# Minibinder substitutions against Nodulation protein W

The target was Nodulation protein W from Methylococcales.

Target sequence: MYFYETLPMATLVMGRSDTLCDMSTQPCIFIVDDDSAVRDGLGLVIENAGLAYQAFESAEHFLHTYCPGNPSCLLLDLNMPGMSGLELQAELLRRNIQLSIIFITAAGDVTMKARALKAGAVDFLTKPVPSRLLIERIQAVLQQQALGHRQGDASSP

Starting binder sequence: SLKDEIIQVVIDFLGDEAPKYLPEIESVVGKIYSIPGAKKQVKALLQFVDKDQAVKNLELFAKRNN

Here is the predicted structure of the unmutated complex.
């Protein structure tokens, strides 16, 4: 039995990544957006919800750095210089990387939404996205991954 | 002034709830207005917060950057 005084946070009493799926798992939320203010704002909201995150200024940087492993969710901007959000989605598919993608964008383009969802994005959100909604959608993705079943479900209820 | 501009951004976001938070808005914006790009960062942050959490998130932003 561990003393609370010796632990940094009470939520870490029984949590580790592999052996702790039934205790505490630290999923990582990825943010890819060329706007530093958006990355910072999303990061603050995600951190305030108790979730870990990593932010990337470009799709190219994400691809060079990303390592598959822990439960994860990618928050992806649509319009970026260089490789766009849809191009990153396509590249992940080409590499056979199964990463749950939520698009977050200022543009409410219905055509782009349909393309993103058909290609396997789990959600497509147009700003503004209040924190309660955003965290709910992220948690739904992570819960689905915890059940070990992602195939055939392109969008999260 | 830039400080006043940022205060107005927060007031506009909060709408009818703004009077409830006016002292807190002035206080928190006083901590952040001199941060480079603060107005853009506040605008972006407010895209992702609920109104009842706006001041709290602005305080967290201030703490992270000071």
């Amino acid at each position: 039995m561990y003393f609370y005084e010796t632990l940094p946070m009470a939520t870490l009493v029984m949590g580790r990544s592999d052996t702790l799926c039934d205790m505490s798992t630290q999923p990582c939320i990825f943010i890819v957006d060329d706007d530093s203010a958006v990355r910072d704002g999303l990061g603050l909201v995600i951190e305030n919800a108790g979730l870990a995150y990593q932010a990337f200024e470009s799709a190219e940087h994400f691809l060079h750095t990303y390592c598959p492993g822990n439960p994860s969710c990618l928050l992806l901007d649509l319009n970026m210089p260089g490789m766009s959000g849809l191009e990153l989605q396509a590249e992940l598919l080409r590499r056979n990387i199964q990463l749950s993608i939520i698009f977050i964008t200022a543009a409410g383009d219905v055509t782009m939404k349909a393309r993103a969802l058909k290609a396997g994005a789990v959600d497509f959100l147009t700003k503004p996205v209040p924190s309660r909604l955003l965290i709910e959608r992220i948690q739904a993705v992570l819960q689905q991954q915890a059940l070990g079943h992602r195939q055939g479900d392109a969008s999260s209820p | 002034s830039l400080k006043d501009e940022i205060i107005q951004v927060v007031i506009d976001f909060l709408g009818d709830e703004a009077p409830k938070y006016l002292p807190e808005i002035e206080s928190v914006v006083g901590k952040i207005y001199s941060i480079p790009g603060a107005k853009k960062q506040v605008k972006a942050l407010l895209q992702f917060v609920d109104k009842d959490q706006a001041v709290k998130n602005l305080e967290l932003f201030a703490k992270r950057n000071n």

All structures and binding outcomes described here were predicted by computation, and none was measured.

## 1. Y33V+Q41H

Y33V+Q41H was predicted to stabilize the complex relative to the starting binder, and this design became the baseline. In binder helix 3, Q41 had only grazed target A37 and D40, whereas H41 rested against both and hydrogen-bonded to D40. Binder position 33, in helix 2, made no lasting target contact with either side chain. The contacts suggested a role for the histidine, but the two substitutions were not tested separately.

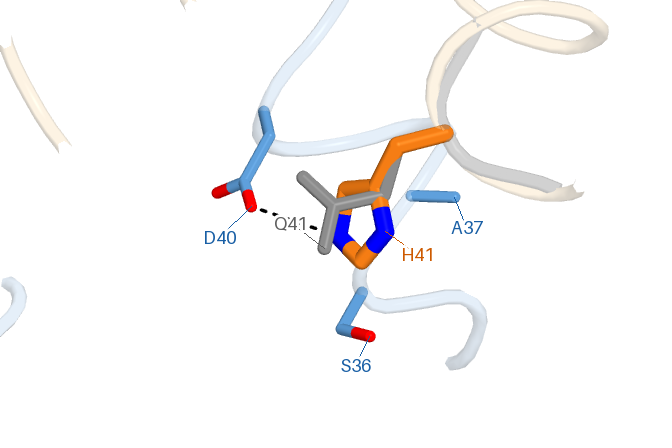
Q41H near target S36, A37 and D40, with the old side chain in gray, the new one in orange and target residues in blue. These views use one predicted model apiece and draw its polar contacts as dashes; the description keeps to bonds found in a majority of the models.

## 2. L45S

With L45S, the complex was predicted to be strongly destabilized. Binder L45, in helix 3, had lain against G41 and L44 on a target helix, and serine kept only a faint contact with G41. Glycine leaves room on a helix surface that a partner's side chain can fill, and serine was probably too short and polar to fill it.

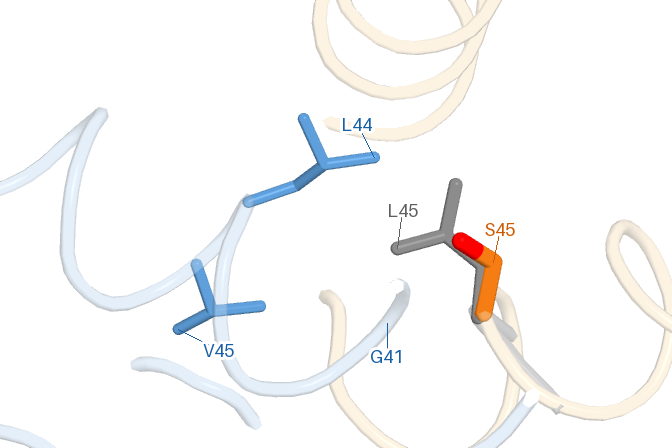
L45S beside target G41, L44 and V45.

## 3. N57Q

N57Q left the predicted stability essentially unchanged and was not kept. From binder helix 4, asparagine and glutamine both skimmed target L44, V45 and N48. Lengthening the amide side chain by a methylene apparently added nothing useful.

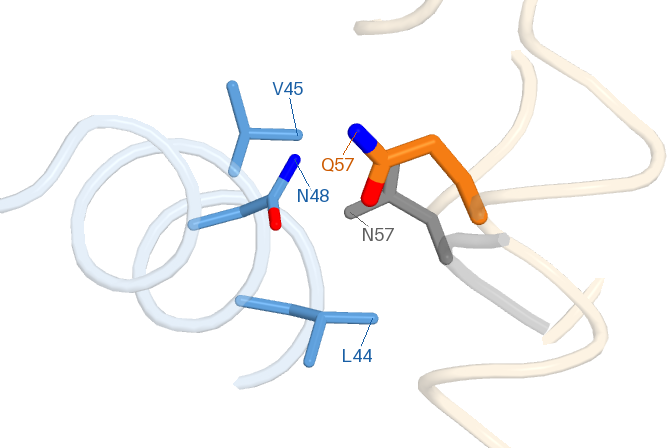
N57Q with target L44, V45 and N48.

## 4. D50S+K56S

The pair D50S+K56S was predicted to destabilize the complex greatly. Binder D50, in the loop after helix 3, had hydrogen-bonded to target S131 and the backbone of R132, and formed a salt bridge with the R132 side chain. Binder K56, in helix 4, had leaned on target N48 and hydrogen-bonded to it. The new design could not be placed reliably on the target, and either substitution could have contributed to the loss.

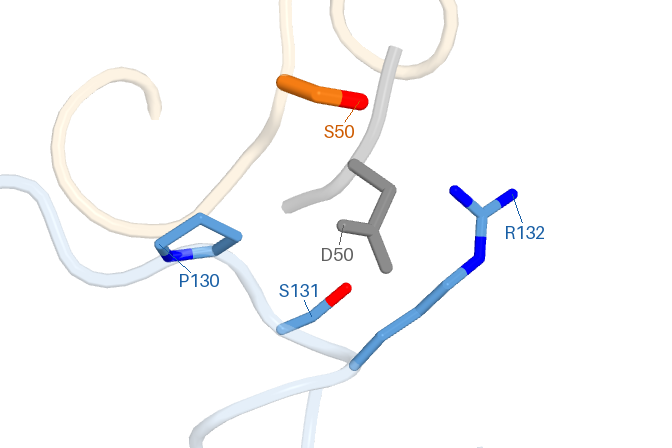
D50S near target P130, S131 and R132.

## 5. D50T

On its own, D50T brought a large predicted destabilization. The binding geometry became uncertain, so no contacts could be assigned to the threonine. Aspartate in this binder loop had met target S131 and R132 at the start of a helix, where a carboxylate can both accept backbone hydrogen bonds and pair with arginine. Neutral, branched threonine presumably could not reproduce that arrangement.

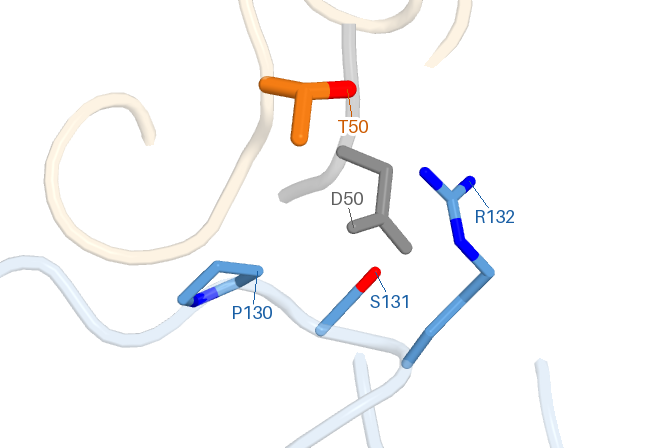
D50T alongside target P130, S131 and R132.

## 6. H41L

H41L was predicted to destabilize the complex severely. Leucine in binder helix 3 lost the histidine's contact with target A37 and its hydrogen bond to D40, which it now only brushed. Nearby, binder K40 lost its salt bridge to target D35 and its contact with A37, while binder A44 parted from target V38. A nonpolar side chain facing an aspartate may have unsettled this whole stretch.

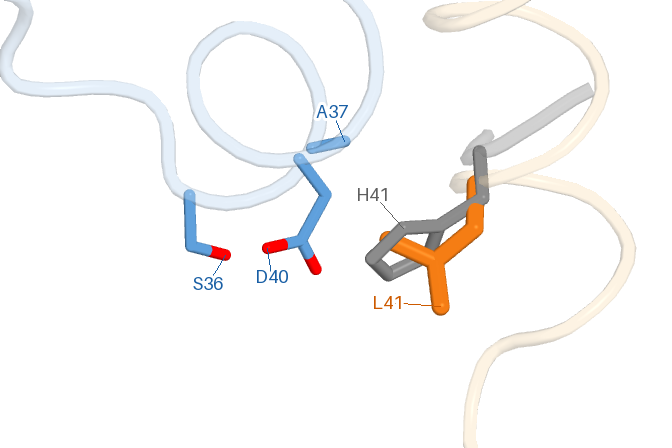
H41L with target S36, A37 and D40.

## 7. H41K

Predicted stability held about level with H41K, so the baseline retained histidine. Lysine still lay against target A37, although the contacts with target D40 disappeared, as did that between binder L60 and target N48. Set beside the leucine result, this suggested that a polar side chain near the acidic target surface mattered more than the particular hydrogen bond.

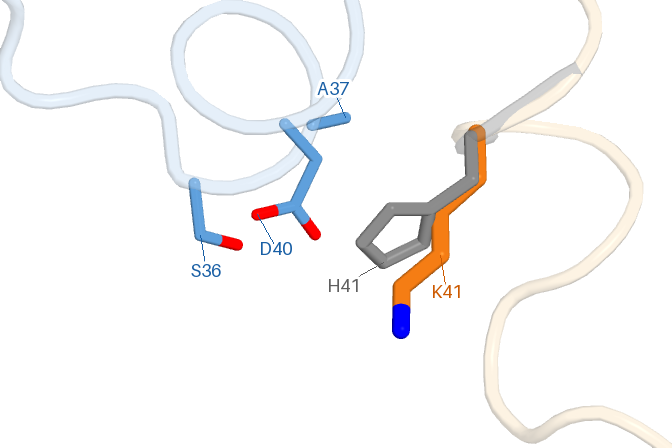
H41K near target S36, A37 and D40.

## 8. V49S

V49S was predicted to stabilize the complex and was carried forward. In the binder loop after helix 3, valine had made glancing contact with target V45, V129, P130 and S131, and serine stayed lightly in touch with all but V45. Elsewhere, binder N57 settled against target L44. The smaller residue may have let helix 4 sit differently, but its own contacts did not explain the gain.

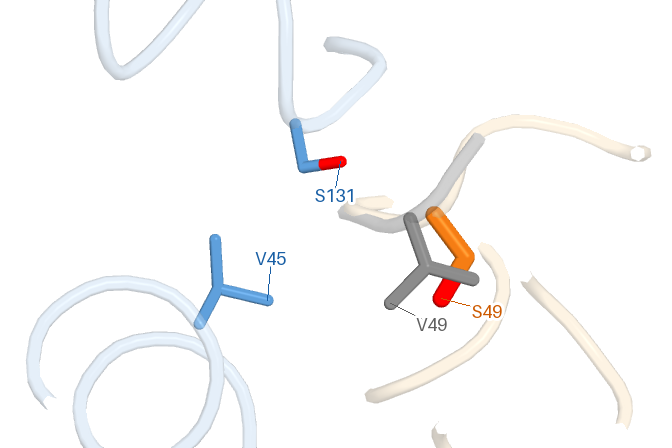
V49S beside target V45 and S131.

## 9. A44Y+D52E

For A44Y+D52E, the prediction was a much less stable complex. Binder A44, in helix 3, had fitted closely against target A37 and V38, while binder D52, in helix 4, had just reached target R132. No dependable binding arrangement emerged for the new design. Tyrosine could well have been too large for the alanine's space, though an effect of D52E could not be excluded.

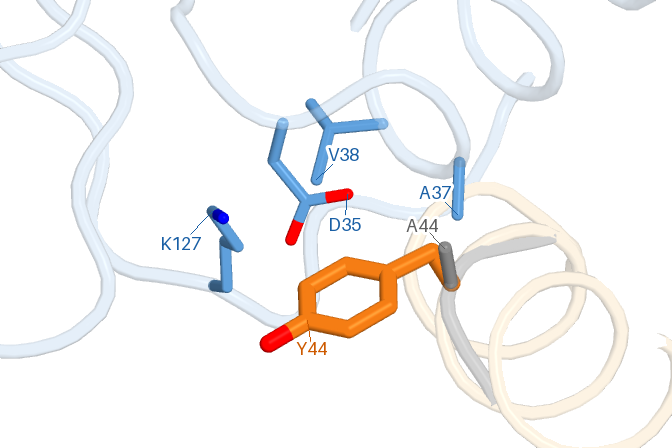
A44Y laid onto the earlier design's pose, with target D35, A37, V38 and K127.

## 10. Q47Y

Q47Y was predicted to destabilize the complex sharply. Like glutamine, tyrosine near the end of binder helix 3 rested on target loop residues K127 and P128, and the main-chain hydrogen bond to target V129 persisted. Binder N57 lost its contact with target L44, but the largely preserved contacts gave no clear reason for so large a drop.

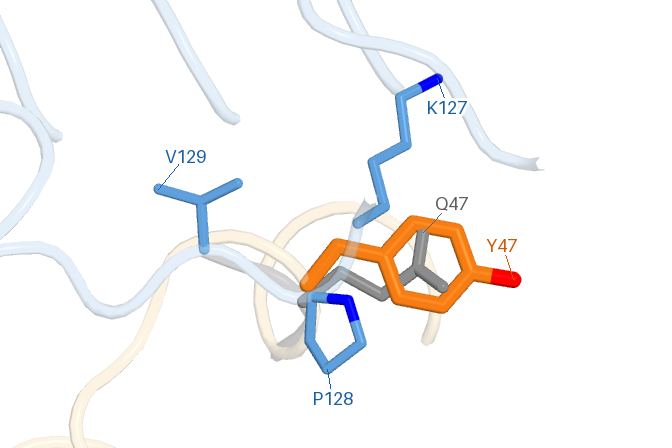
Q47Y with target K127, P128 and V129.

## 11. A44F+L45W

Introducing A44F+L45W strongly destabilized the modelled complex. These neighbors in binder helix 3 had covered a strip of target helix, with alanine against A37 and V38 and leucine against G41 and L44. With both enlarged, the binder's position was no longer well defined. The aromatic rings probably crowded the helices apart, although the share of each substitution was unknown.

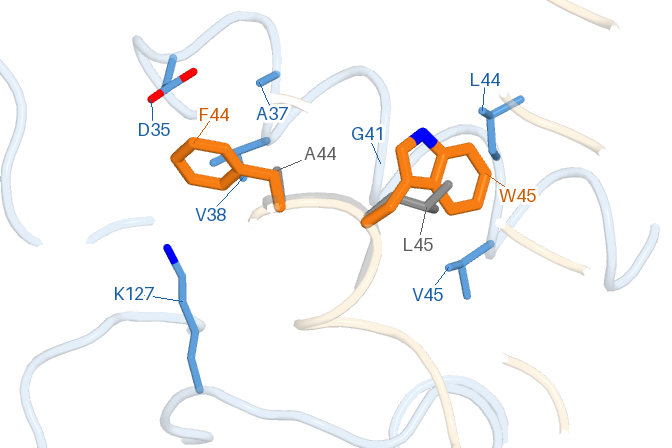
A44F+L45W among target D35, A37, V38, G41, L44, V45 and K127.

## 12. A44R+D50P

A44R+D50P was predicted to leave the complex far less stable. No trustworthy placement was obtained, so only the old contacts offered clues. Arginine put a long, charged side chain where binder A44 had met target A37 and V38. Proline removed the binder carboxylate that had engaged target S131 and R132, and would also restrict the loop backbone. Either change might have been enough.

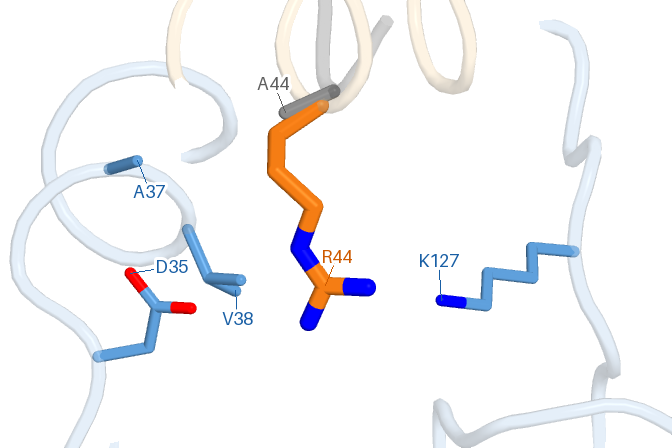
A44R near target D35, A37, V38 and K127.

## 13. L45F

L45F produced a large predicted destabilization of the complex. Phenylalanine still reached target G41 and L44 from binder helix 3, but binder N57 and L60, in helix 4, both lost contact with target L44. The rigid ring may have interfered with how these helices shared that residue. Since serine had also fared badly, the site appeared to need leucine's size and shape as well as its hydrophobicity.

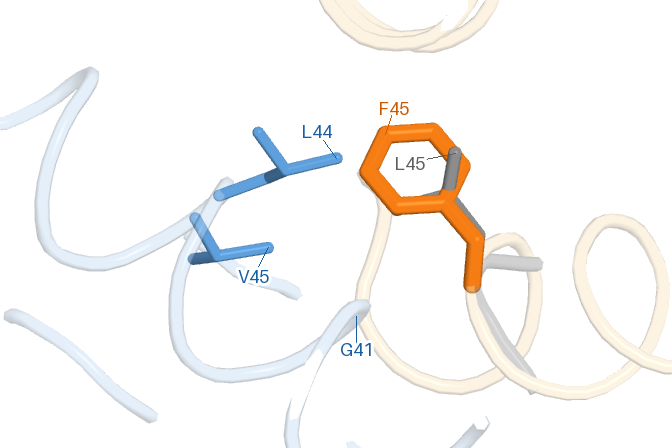
L45F beside target G41, L44 and V45.

## 14. K40M

K40M was predicted to destabilize the complex. Lysine in binder helix 3 had formed a salt bridge with target D35 and lain along target A37. Methionine, similar in length but uncharged, lost the salt bridge and scarcely met A37. The positive charge therefore seemed useful at this acidic part of the target.

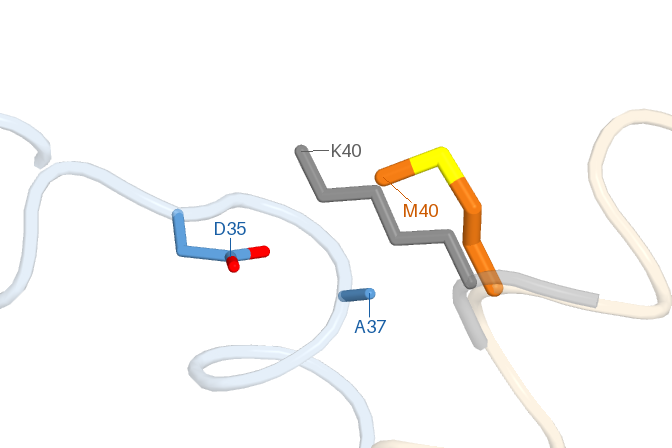
K40M with target D35 and A37.

## 15. S49D

With S49D, predicted stability fell steeply. Serine in the binder loop had only brushed target V129, P130 and S131, and the aspartate design could not be positioned with any certainty. One possible reason was the cost of holding a charge near nonpolar target residues such as V45 and V129, a cost that neither serine nor valine would incur.

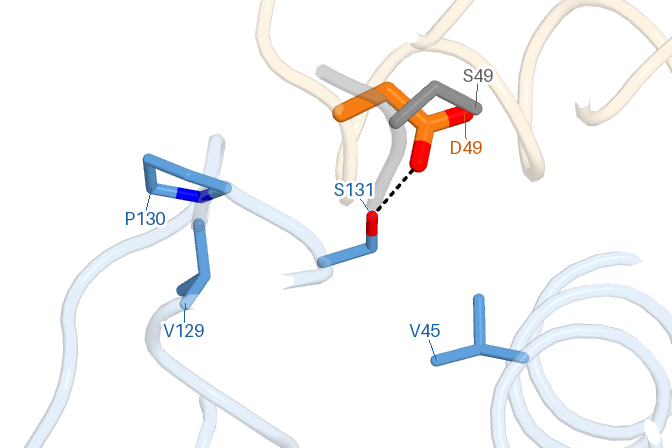
S49D near target V45, V129, P130 and S131.

## 16. F48Y

The F48Y design was predicted to form a less stable complex. At the end of binder helix 3, phenylalanine had nestled among target V38, L42, I104 and K127. Tyrosine kept the main-chain hydrogen bond to target S131 and added a hydrogen bond to K127, but lost I104. Binder D50 gained a hydrogen bond to the target S131 backbone, while binder Q47 lost its packing with target K127 and P128. The new bonds apparently did not repay the cost of fitting a hydroxyl into a mostly hydrophobic pocket.

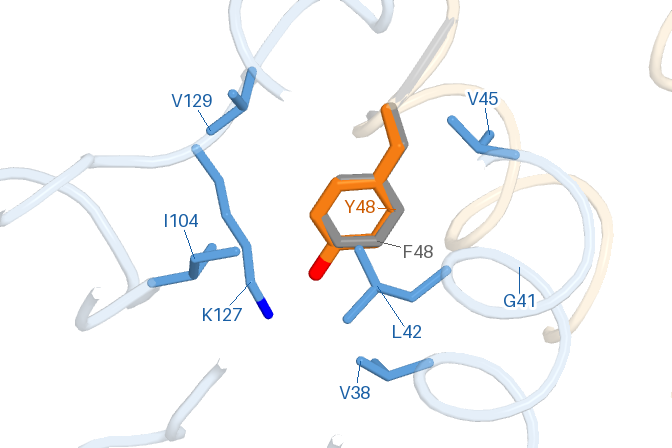
F48Y among target V38, G41, L42, V45, I104, K127 and V129.

## 17. Q47V

Q47V was predicted to destabilize the complex greatly. Valine in binder helix 3 preserved the contacts with target K127 and P128 and the main-chain bond to V129, and binder R64 even gained a hydrogen bond to target Y53. As with tyrosine, the contacts did not account for the result. Glutamine's flexible, polar side chain may simply have suited the site better than either replacement.

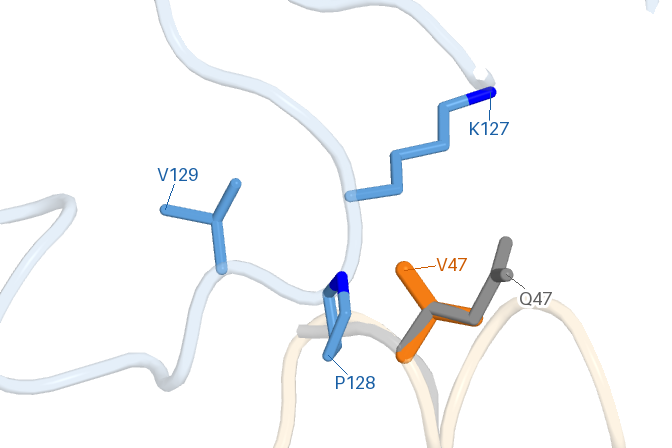
Q47V alongside target K127, P128 and V129.

## 18. N57F

N57F stabilized the predicted complex and joined the baseline. Asparagine in binder helix 4 had contacted target L44, whereas phenylalanine spread across target V45, N48 and S131. Binder D50 gained a hydrogen bond to the backbone of target S131, and binder Q53 also bonded to that serine, although binder L60 lost target L44. The ring plausibly filled a gap between the two target segments with nonpolar bulk that neither asparagine nor glutamine supplied.

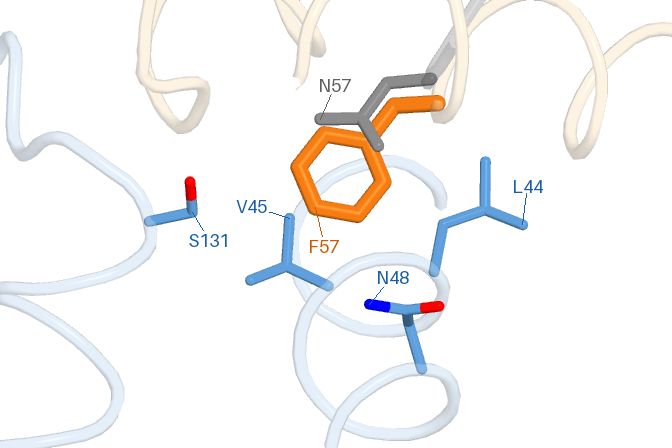
N57F with target L44, V45, N48 and S131.

## 19. S27E+S49V

S27E+S49V made no appreciable difference to predicted stability, and neither substitution was kept. Binder position 27, in helix 2, had no persistent target contact before or after. Restoring valine to the binder loop brought back a light touch on target V45, and binder F57 exchanged target S131 for L44. Serine's earlier advantage may have faded once F57 was present, or S27E may have offset its loss.

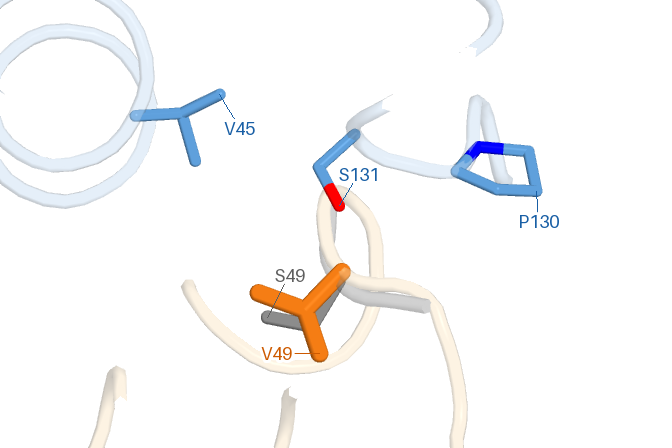
S49V beside target V45, P130 and S131.

## Final design

Design 18 was the best overall. It carried Y33V+Q41H+V49S+N57F and was predicted to form a much more stable complex than the starting binder, with a confidently modelled interface.

Final binder sequence: SLKDEIIQVVIDFLGDEAPKYLPEIESVVGKIVSIPGAKKHVKALLQFSDKDQAVKFLELFAKRNN

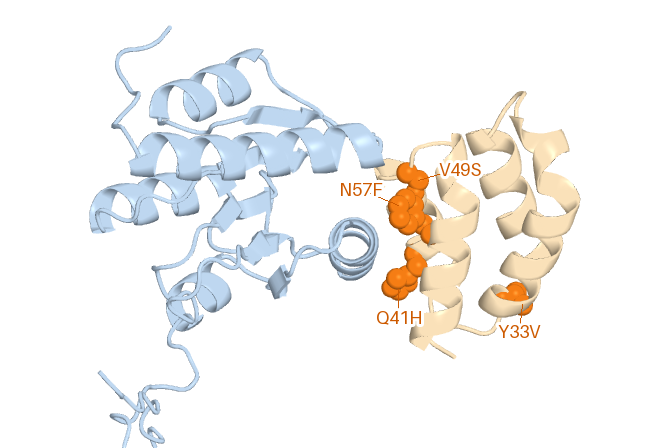
The whole final complex, with the target in pale blue, the binder in pale orange and side chains that differ from the start as orange spheres.

## What this target wants from a binder

The predictions favored a closely fitted hydrophobic center on binder helix 3: small A44 against target A37 and V38, L45 over target G41 and L44, and F48 among target V38, L42, I104 and K127. An aromatic ring at binder position 57 extended this surface to target V45 and N48. In the final model, binder L60, F61 and R64 also covered target L44 and N48, with R64 paired to target E47, but those positions were never varied.

Polar contacts were favored on either side of that center. At one end, positively charged binder K40 met target D35, and histidine or lysine at binder position 41 suited the surface around target A37 and D40. At the other, the carboxylate of binder D50 engaged target S131 and R132, supported by binder D52 and Q53. Glutamine was preferred at binder position 47, and neutral serine or valine was accepted at 49.

The predictions argued against removing the charge at binder position 40 or 50, adding a negative one at 49, or placing leucine at 41. They also disfavored serine or phenylalanine at 45, tyrosine or valine at 47, and tyrosine at 48. Every design with a bulky residue at 44 fared poorly, although each carried a second substitution.